Designing a helical minibinder for a Pseudoalteromonas DUF1659 protein

This site on a DUF1659 domain-containing protein from Pseudoalteromonas sp. mixes two kinds of chemistry. Nonpolar side chains run along a helix and neighboring segments, bordered by aspartates, lysines and serines. A binder has to cover the greasy surface without stranding the polar groups around it.

Target sequence: MASNIKFFEAKATFVYTVGKQQGSITVGAKSSISKNEDDWKISLALQAGQEVSEKLDTVLSAISLSFQSMELMDEDD

Starting binder, 93 residues: DLIAIISWLASVLERRYYKIKTEEERKEFKSLVKRLLKFLIRFLGEQDDDDYDEYIEELEEYLEELDGGDNDRDIIKKIFYDIQRIFRRIIRQ

A model of the two together, with the target as the first chain:
């Protein structure tokens, strides 16, 4: 059963480097309220750092992130 | 660097606080500040350096104050002032 609650959604792509490992990661989040671009960026950067840390089993200080792009997704038609 | 990006974005985030108009926006902003505090606490703890223990204790006290539910502009200003001071120490080292 689908929810009737409206959500705002954003996705961001970061390039990461951890030692010799390099790649990109795309993270997304939903919010019950509208956010400006900067609020999305910090939220998604924190999430990206967490996900890279878990994926590569490494500490935060070893991670270098570079913001690449962001997409704001509004599914209302 | 992850810490540099977060530091830059945190400085932008502080300015937004004074434009918040709704209780829902206030809750979302507080949640984001808590995430930023937890990020810093983890980052400083990972350094394995007793010099940072005082900073960790301060940040943990702020987390407890935010969880208390009654937050005003003065507490938010103190949090961002201390966060910026800590970021400057970390980045300039």
């Amino acid at each position: 059963m689908a929810s009737n609650i409206k959500f705002f959604e954003a996705k961001a792509t970061f390039v990461y480097t951890v030692g010799k490992q390099q790649g990109s990661i795309t993270v997304g989040a939903k919010s019950s309220i509208s956010k400006n671009e900067d609020d999305w960026k910090i939220s998604l950067a924190l999430q990206a750092g967490q996900e890279v840390s878990e994926k590569l089993d490494t500490v935060l200080s070893a991670i270098s992130l570079s913001f690449q792009s962001m997409e704001l997704m509004d599914e209302d038609d | 660097d992850l810490i540099a990006i977060i530091s830059w974005l945190a400085s932008v985030l502080e300015r937004r606080y004074y434009k918040i108009k709704t209780e829902e926006e206030r809750k979302e902003f507080k949640s984001l500040v808590k995430r930023l505090l937890k990020f810093l606490i983890r980052f400083l703890g990972e350094q394995d350096d007793d010099d940072y223990d005082e900073y960790i204790e301060e940040l943990e006290e702020y987390l407890e104050e935010l969880d208390g539910g009654d937050n005003d502009r003065d507490i938010i200003k103190k949090i961002f002032y201390d966060i910026q001071r800590i970021f400057r120490r970390i980045i300039r080292q």

All structures and binding effects here are computer predictions, and none is a measurement. The binder meets the target with its first two helices. Each round edits the baseline, meaning the best design so far, and edited positions always belong to the binder.

1. F43Y with E64R is predicted to be helpful, and the pair enters the baseline. On helix 2, Y43 lies against target L60 and S61 as the phenylalanine did, adding a hydroxyl that may suit this partly polar edge. Position 64, on helix 3, makes no lasting target contact in either form, so the contacts leave the gain unexplained.

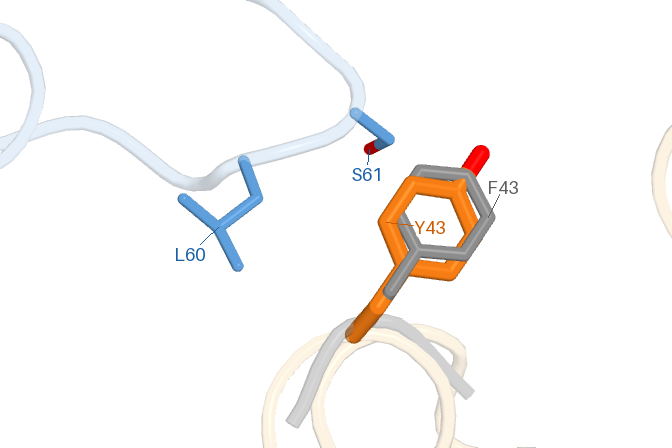
F43Y beside target L60 and S61, with the old side chain gray, the new one orange and target residues blue. The close-ups each come from a single predicted structure, whose polar contacts are dashed; the discussion ignores those that don't recur across predictions.

2. D1S, I5L, L9M and E28V together score above the baseline and are kept. On helix 1, L5 adds target A45 to its contact with L65, while flexible M9 trades target K41 for A45 and L46, keeping I42. Binder W8 now meets target K41 and I42. On helix 2, V28 gives up a salt bridge to target K35 but rests against I33, K35 and D39. Terminal S1 stays peripheral. Better nonpolar coverage of the target helix plausibly outweighs the losses, which include binder I6's packing and a backbone hydrogen bond from binder L2.

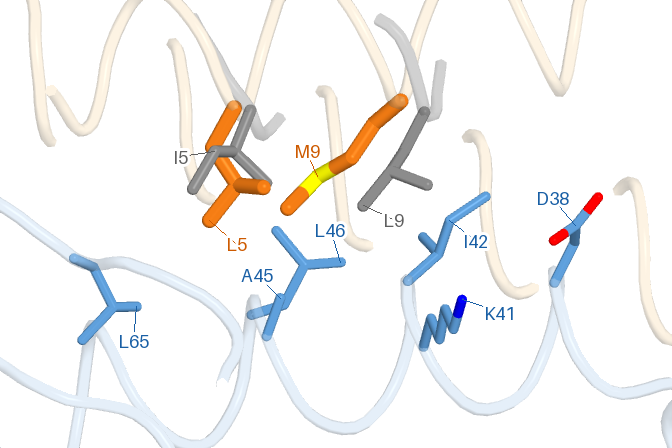
L9M and I5L with target D38, K41, I42, A45, L46 and L65.

3. M9W with K27F ranks far lower, leaving the baseline unchanged. W9 reaches target F14, K41 and F67 but loses L46, and binder L5, W8 and V12 each lose a contact. The bulky indole may gain its reach by displacing its neighbors. On helix 2, F27 meets target I33 just as the lysine did.

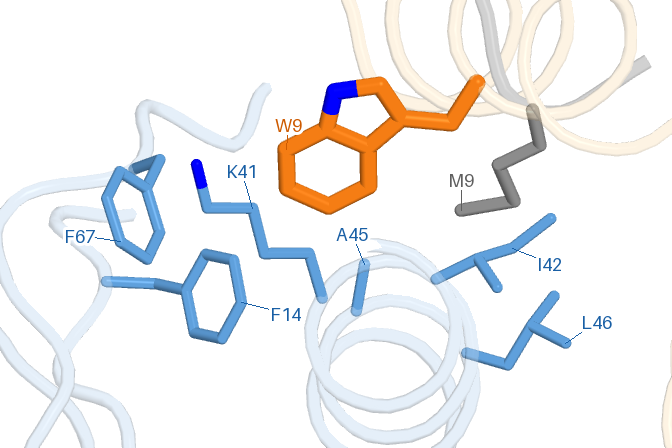
M9W among target F14, K41, I42, A45, L46 and F67.

4. For L2I, K21A, L36F and E46I, the predicted effect is strongly negative. The variant has no reliable placement, so only the baseline offers clues. There, L2 begins helix 1 against target L60, I63 and L65, and E46 on helix 2 hydrogen-bonds to the target L60 backbone. Isoleucine changes the first fit and cannot make the second bond. Binder K21, in a loop, and L36 contribute little direct contact.

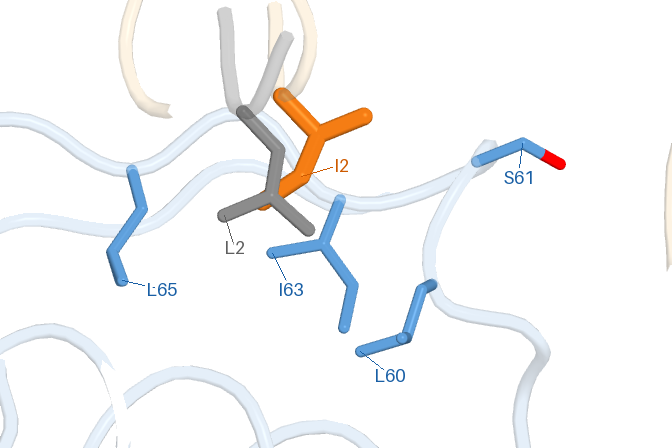
L2I with target L60, S61, I63 and L65.

5. L5V, M9I and E25D are predicted to be harmless, but bring no clear gain and are not kept. The shorter V5 only grazes target A45 and L65, I9 holds I42 and L46 without A45, and D25 on helix 2 loses the salt bridge to target K6. Binder L2 regains its backbone hydrogen bond to target I63, and binder L32 picks up I42, perhaps compensating.

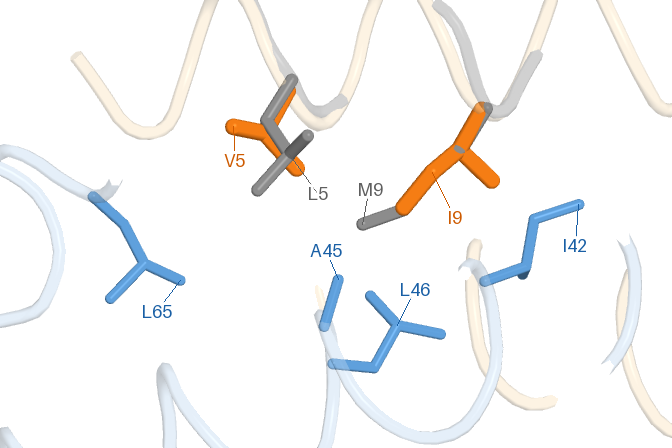
M9I and L5V with target I42, A45, L46 and L65.

6. L13Q, F39N and R42P score far below the baseline, with no dependable pose. In the baseline, L13 on helix 1 covers target I42, and F39 on helix 2 spans target L46, G49, Q50 and L60. Amides are poor substitutes on such largely nonpolar surfaces. Proline removes R42's hydrogen bond to target S53 and may also distort helix 2.

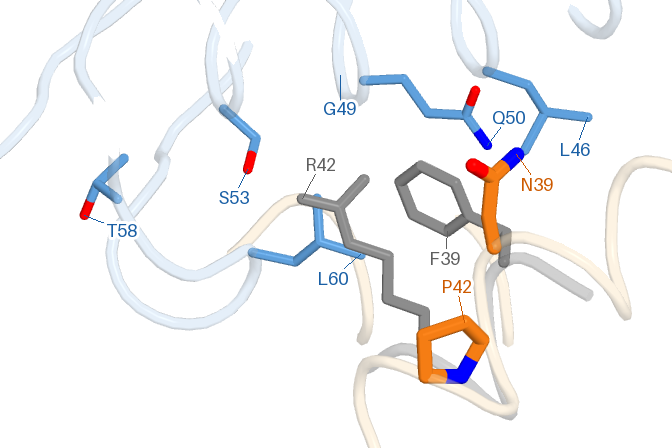
F39N and R42P, overlaid on the earlier design's pose, with target L46, G49, Q50, S53, T58 and L60.

7. The pair L36F and F39I is predicted to be very harmful. F36, like the leucine before it, only brushes target L46. I39 keeps target L46 and L60 but loses G49 and Q50, and binder Y43 slips off L60. Glycine leaves room on a helix surface, which a flat ring probably fills better than a short, branched side chain.

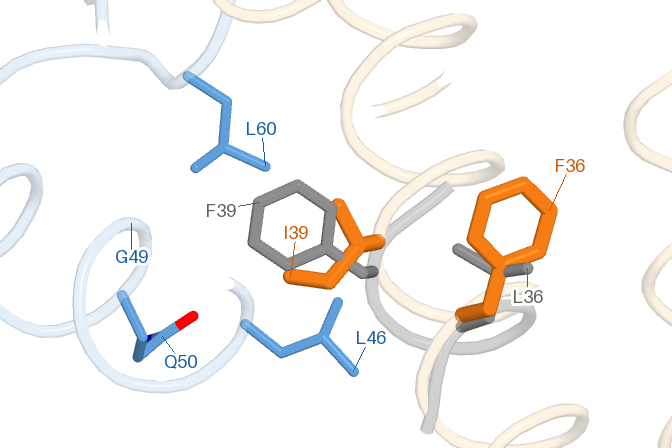
F39I and L36F with target L46, G49, Q50 and L60.

8. With S1G, L5I, L32I and R42N, the design ranks much lower. The pose shifts: I5 loses target A45, I32 on helix 2 loses target S43, and the short N42 no longer bonds to target S53. G1 remains marginal, and binder W8 leaves target K41 and I42. Branching near the backbone may spoil the fit at 5 and 32, though the shift obscures individual effects.

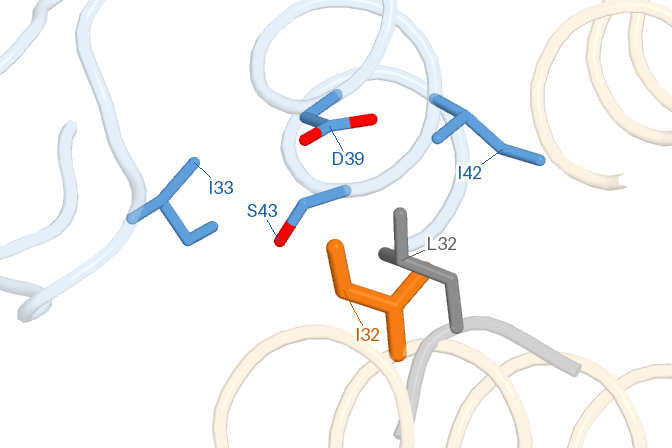
L32I with target I33, D39, I42 and S43.

9. L5V, E24F, F39V and E46D have a large negative predicted effect. No convincing complex emerges. The edits shorten side chains facing target L65, L46 and L60, and put a ring where E24, on helix 2, meets target I33. Since V5 was tolerated in round 5, losing the broad F39 ring is a likelier cause, though unproven.

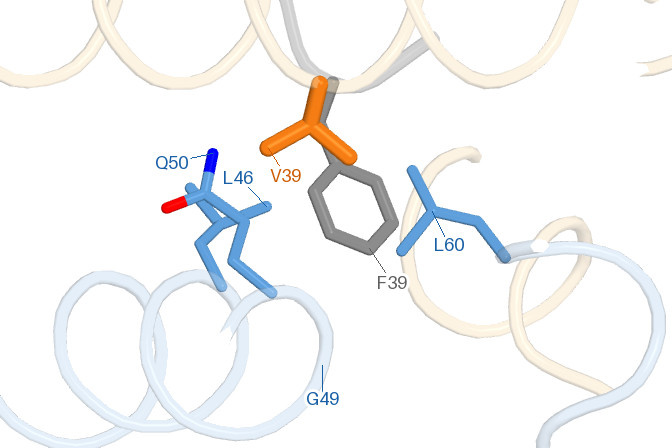
F39V with target L46, G49, Q50 and L60.

10. L2Y, M9V, E25Y and R35F fall far below the baseline. The pose is too uncertain to supply new contacts. Phenylalanine cannot reproduce the hydrogen bonds from R35, on helix 2, to the side chain and backbone of target S43, nor can Y25 form a salt bridge with target K6. Tyrosine may also crowd position 2, while valine has less reach than M9.

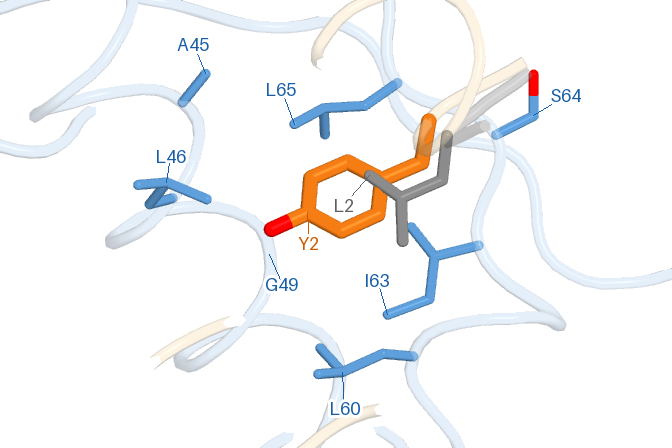
L2Y with target A45, L46, G49, L60, I63, S64 and L65.

11. F39L, R42L and Q47A, all on helix 2, rank lower. L39 retains target L46 and L60 but, like isoleucine, misses G49 and Q50. L42 still meets target L60 without bonding to S53, and A47 loses the glutamine's hydrogen bond to target S61. The drop is milder than in round 7, perhaps because leucine suits a helix better, although the accompanying edits differ.

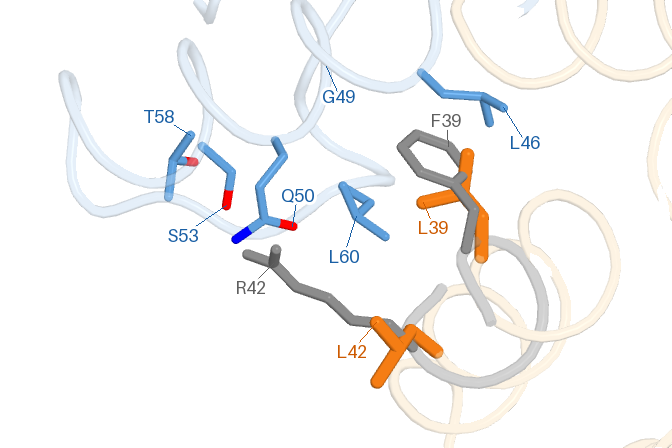
F39L and R42L with target L46, G49, Q50, S53, T58 and L60.

12. L5F, L13I and E46K are predicted to do substantial harm. The binder's position becomes uncertain. A rigid ring may not fit where L5 meets target A45 and L65, and isoleucine reshapes the contact with target I42. Lysine reverses the charge at 46 and cannot accept a hydrogen bond from the target L60 backbone.

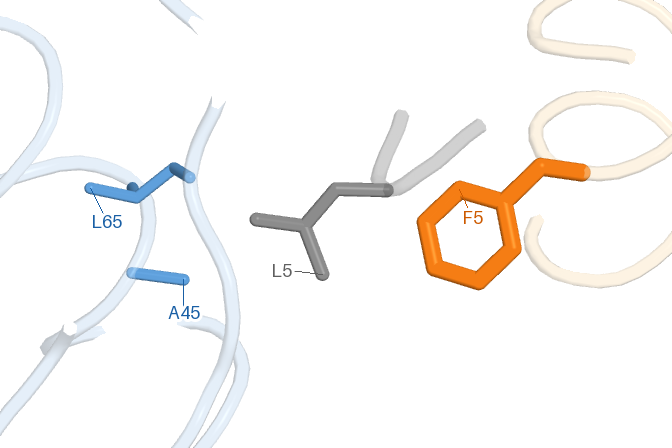
L5F, overlaid on the earlier design's pose, with target A45 and L65.

13. The combination of L5M, W8F and E46V scores well below the baseline, a large drop. M5 exchanges target A45 for F14, the smaller F8 loses hold of target K41 and I42, and V46 touches target V59 without bonding to L60. Binder V12 and L13 also leave target I42, suggesting that helix 1 sits less snugly.

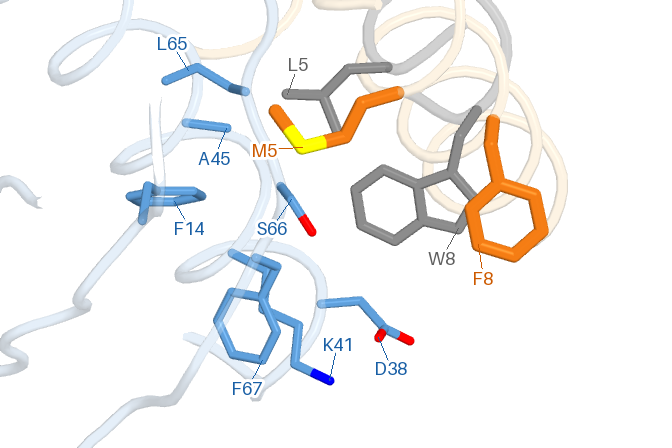
L5M and W8F with target F14, D38, K41, A45, L65, S66 and F67.

14. L5F, F39Q and R42N rank far lower and yield no trustworthy pose. Glutamine puts a polar group where F39 covers target L46 and L60, while asparagine lacks arginine's reach toward target S53. F5 may again be too bulky beside target A45, but any of the three could be responsible.

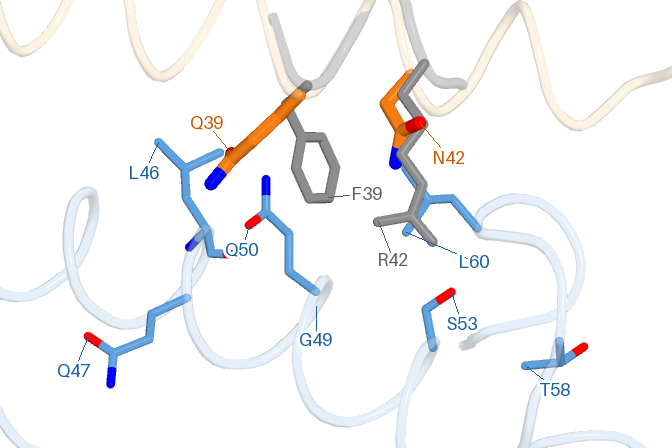
F39Q and R42N, overlaid on the earlier design's pose, with target L46, Q47, G49, Q50, S53, T58 and L60.

15. For I6L, R16K and E46D, the predicted effect is positive, and all three join the baseline. On helix 1, L6 gains a light touch on target L46, and K16 preserves the salt bridge to target D39. D46 no longer packs against target L60 but keeps the backbone hydrogen bond and the V59 contact. The binder's S1 backbone gains a hydrogen bond to target S64. These conservative edits may refine the fit, and they suggest that D46 alone does not explain round 9.

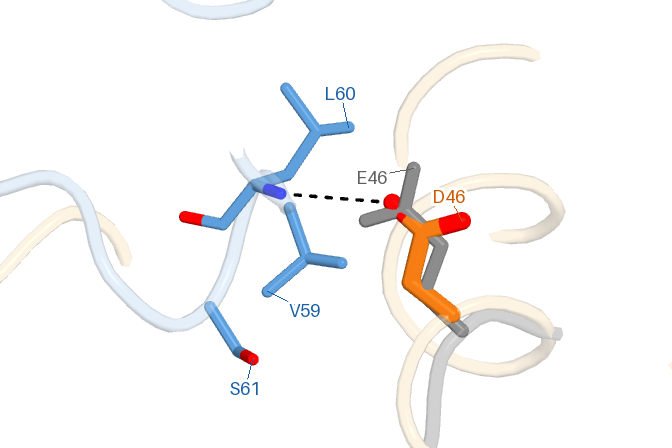
E46D with target V59, L60 and S61.

16. L6K with Y43W scores far below the new baseline. With no credible pose, the cause is unclear. Lysine brings a charge near nonpolar target L46, and tryptophan may be too wide for the place Y43 occupies against target L60 and S61.

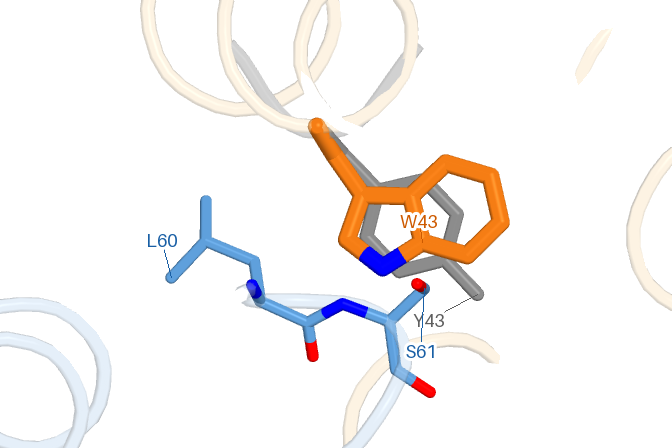
Y43W, overlaid on the earlier design's pose, with target L60 and S61.

17. K16N and L32A together are predicted to be highly harmful. The binder has no well-defined placement. Neutral asparagine cannot form the salt bridge to target D39, and alanine removes most of the side chain covering target D39, I42 and S43. Both edits probably weaken the hold on the same end of the target helix.

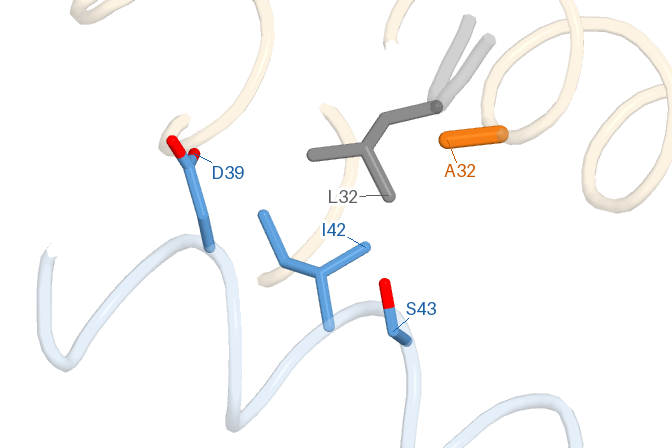
L32A with target D39, I42 and S43.

18. E24N with F39R ranks much lower, and its pose is unresolved. Asparagine shortens the side chain that meets target I33. Arginine would put a charge against target L46, G49 and L60, which offer no acidic partner, making it the more plausible cause.

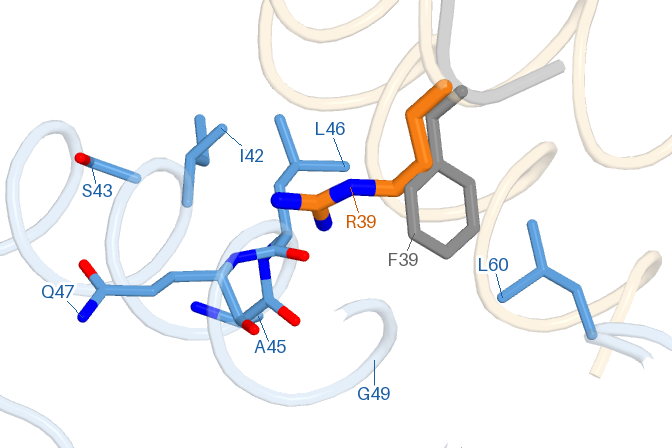
F39R, overlaid on the earlier design's pose, with target I42, S43, A45, L46, Q47, G49 and L60.

19. The predicted effect of L13F, F39A and Y43V is strongly negative. No reliable arrangement is found. Both helix 2 rings that cover target L60 give way to small side chains, while a larger one may crowd target I42 from helix 1. Extra bulk there is unlikely to replace surface lost elsewhere.

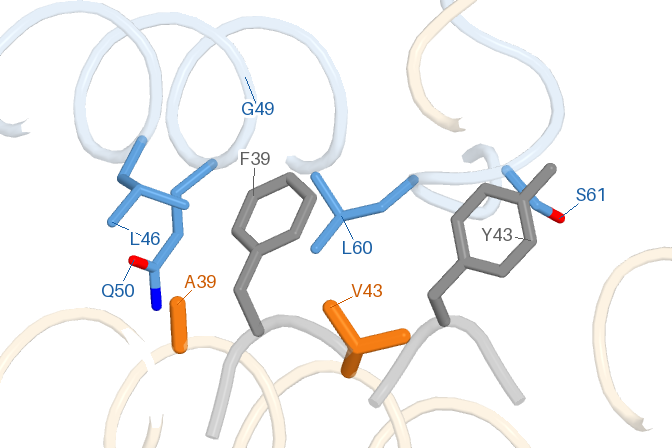
F39A and Y43V with target L46, G49, Q50, L60 and S61.

The best design comes from round 15 and carries the edits of rounds 1, 2 and 15. It ranks far higher than the start, and its interface is predicted with confidence.

Final sequence: SLIALLSWMASVLERKYYKIKTEEERKVFKSLVKRLLKFLIRYLGDQDDDDYDEYIEELEEYLRELDGGDNDRDIIKKIFYDIQRIFRRIIRQ

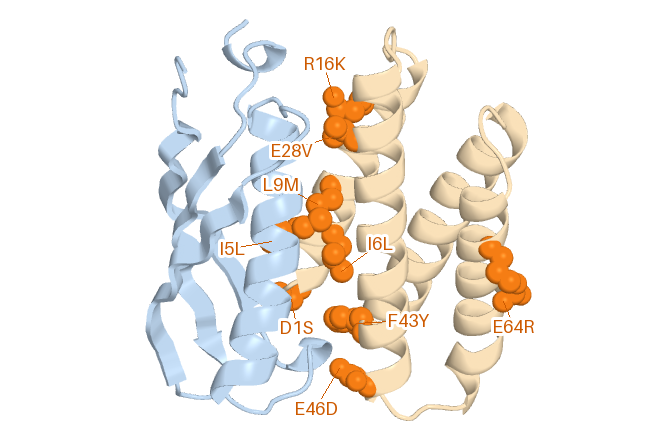
The final complex, with the target pale blue, the binder pale orange and side chains that differ from the start as orange spheres.

The predictions favor continuous nonpolar cover from target I42, A45 and L46 across to L60 and L65. On binder helix 1, that means leucines at 2, 5 and 13, tryptophan at 8 and a medium-sized nonpolar residue such as methionine at 9. On helix 2, it means V28 near target I33, L32 over I42, and the rings of F39 and Y43 on L60. Every variant replacing F39 ranks lower, although no edit was tested alone.

Around the rim, the predictions favor a positive charge at binder 16 for target D39, R35 for target S43, a retained R42 beside target L60, and an acidic residue at 46 for the L60 backbone. They argue against shrinking F39 or L32, putting polar groups on the nonpolar strip, removing the rim's hydrogen-bonding side chains, or forcing larger rings into positions 2, 5, 9, 13 and 43.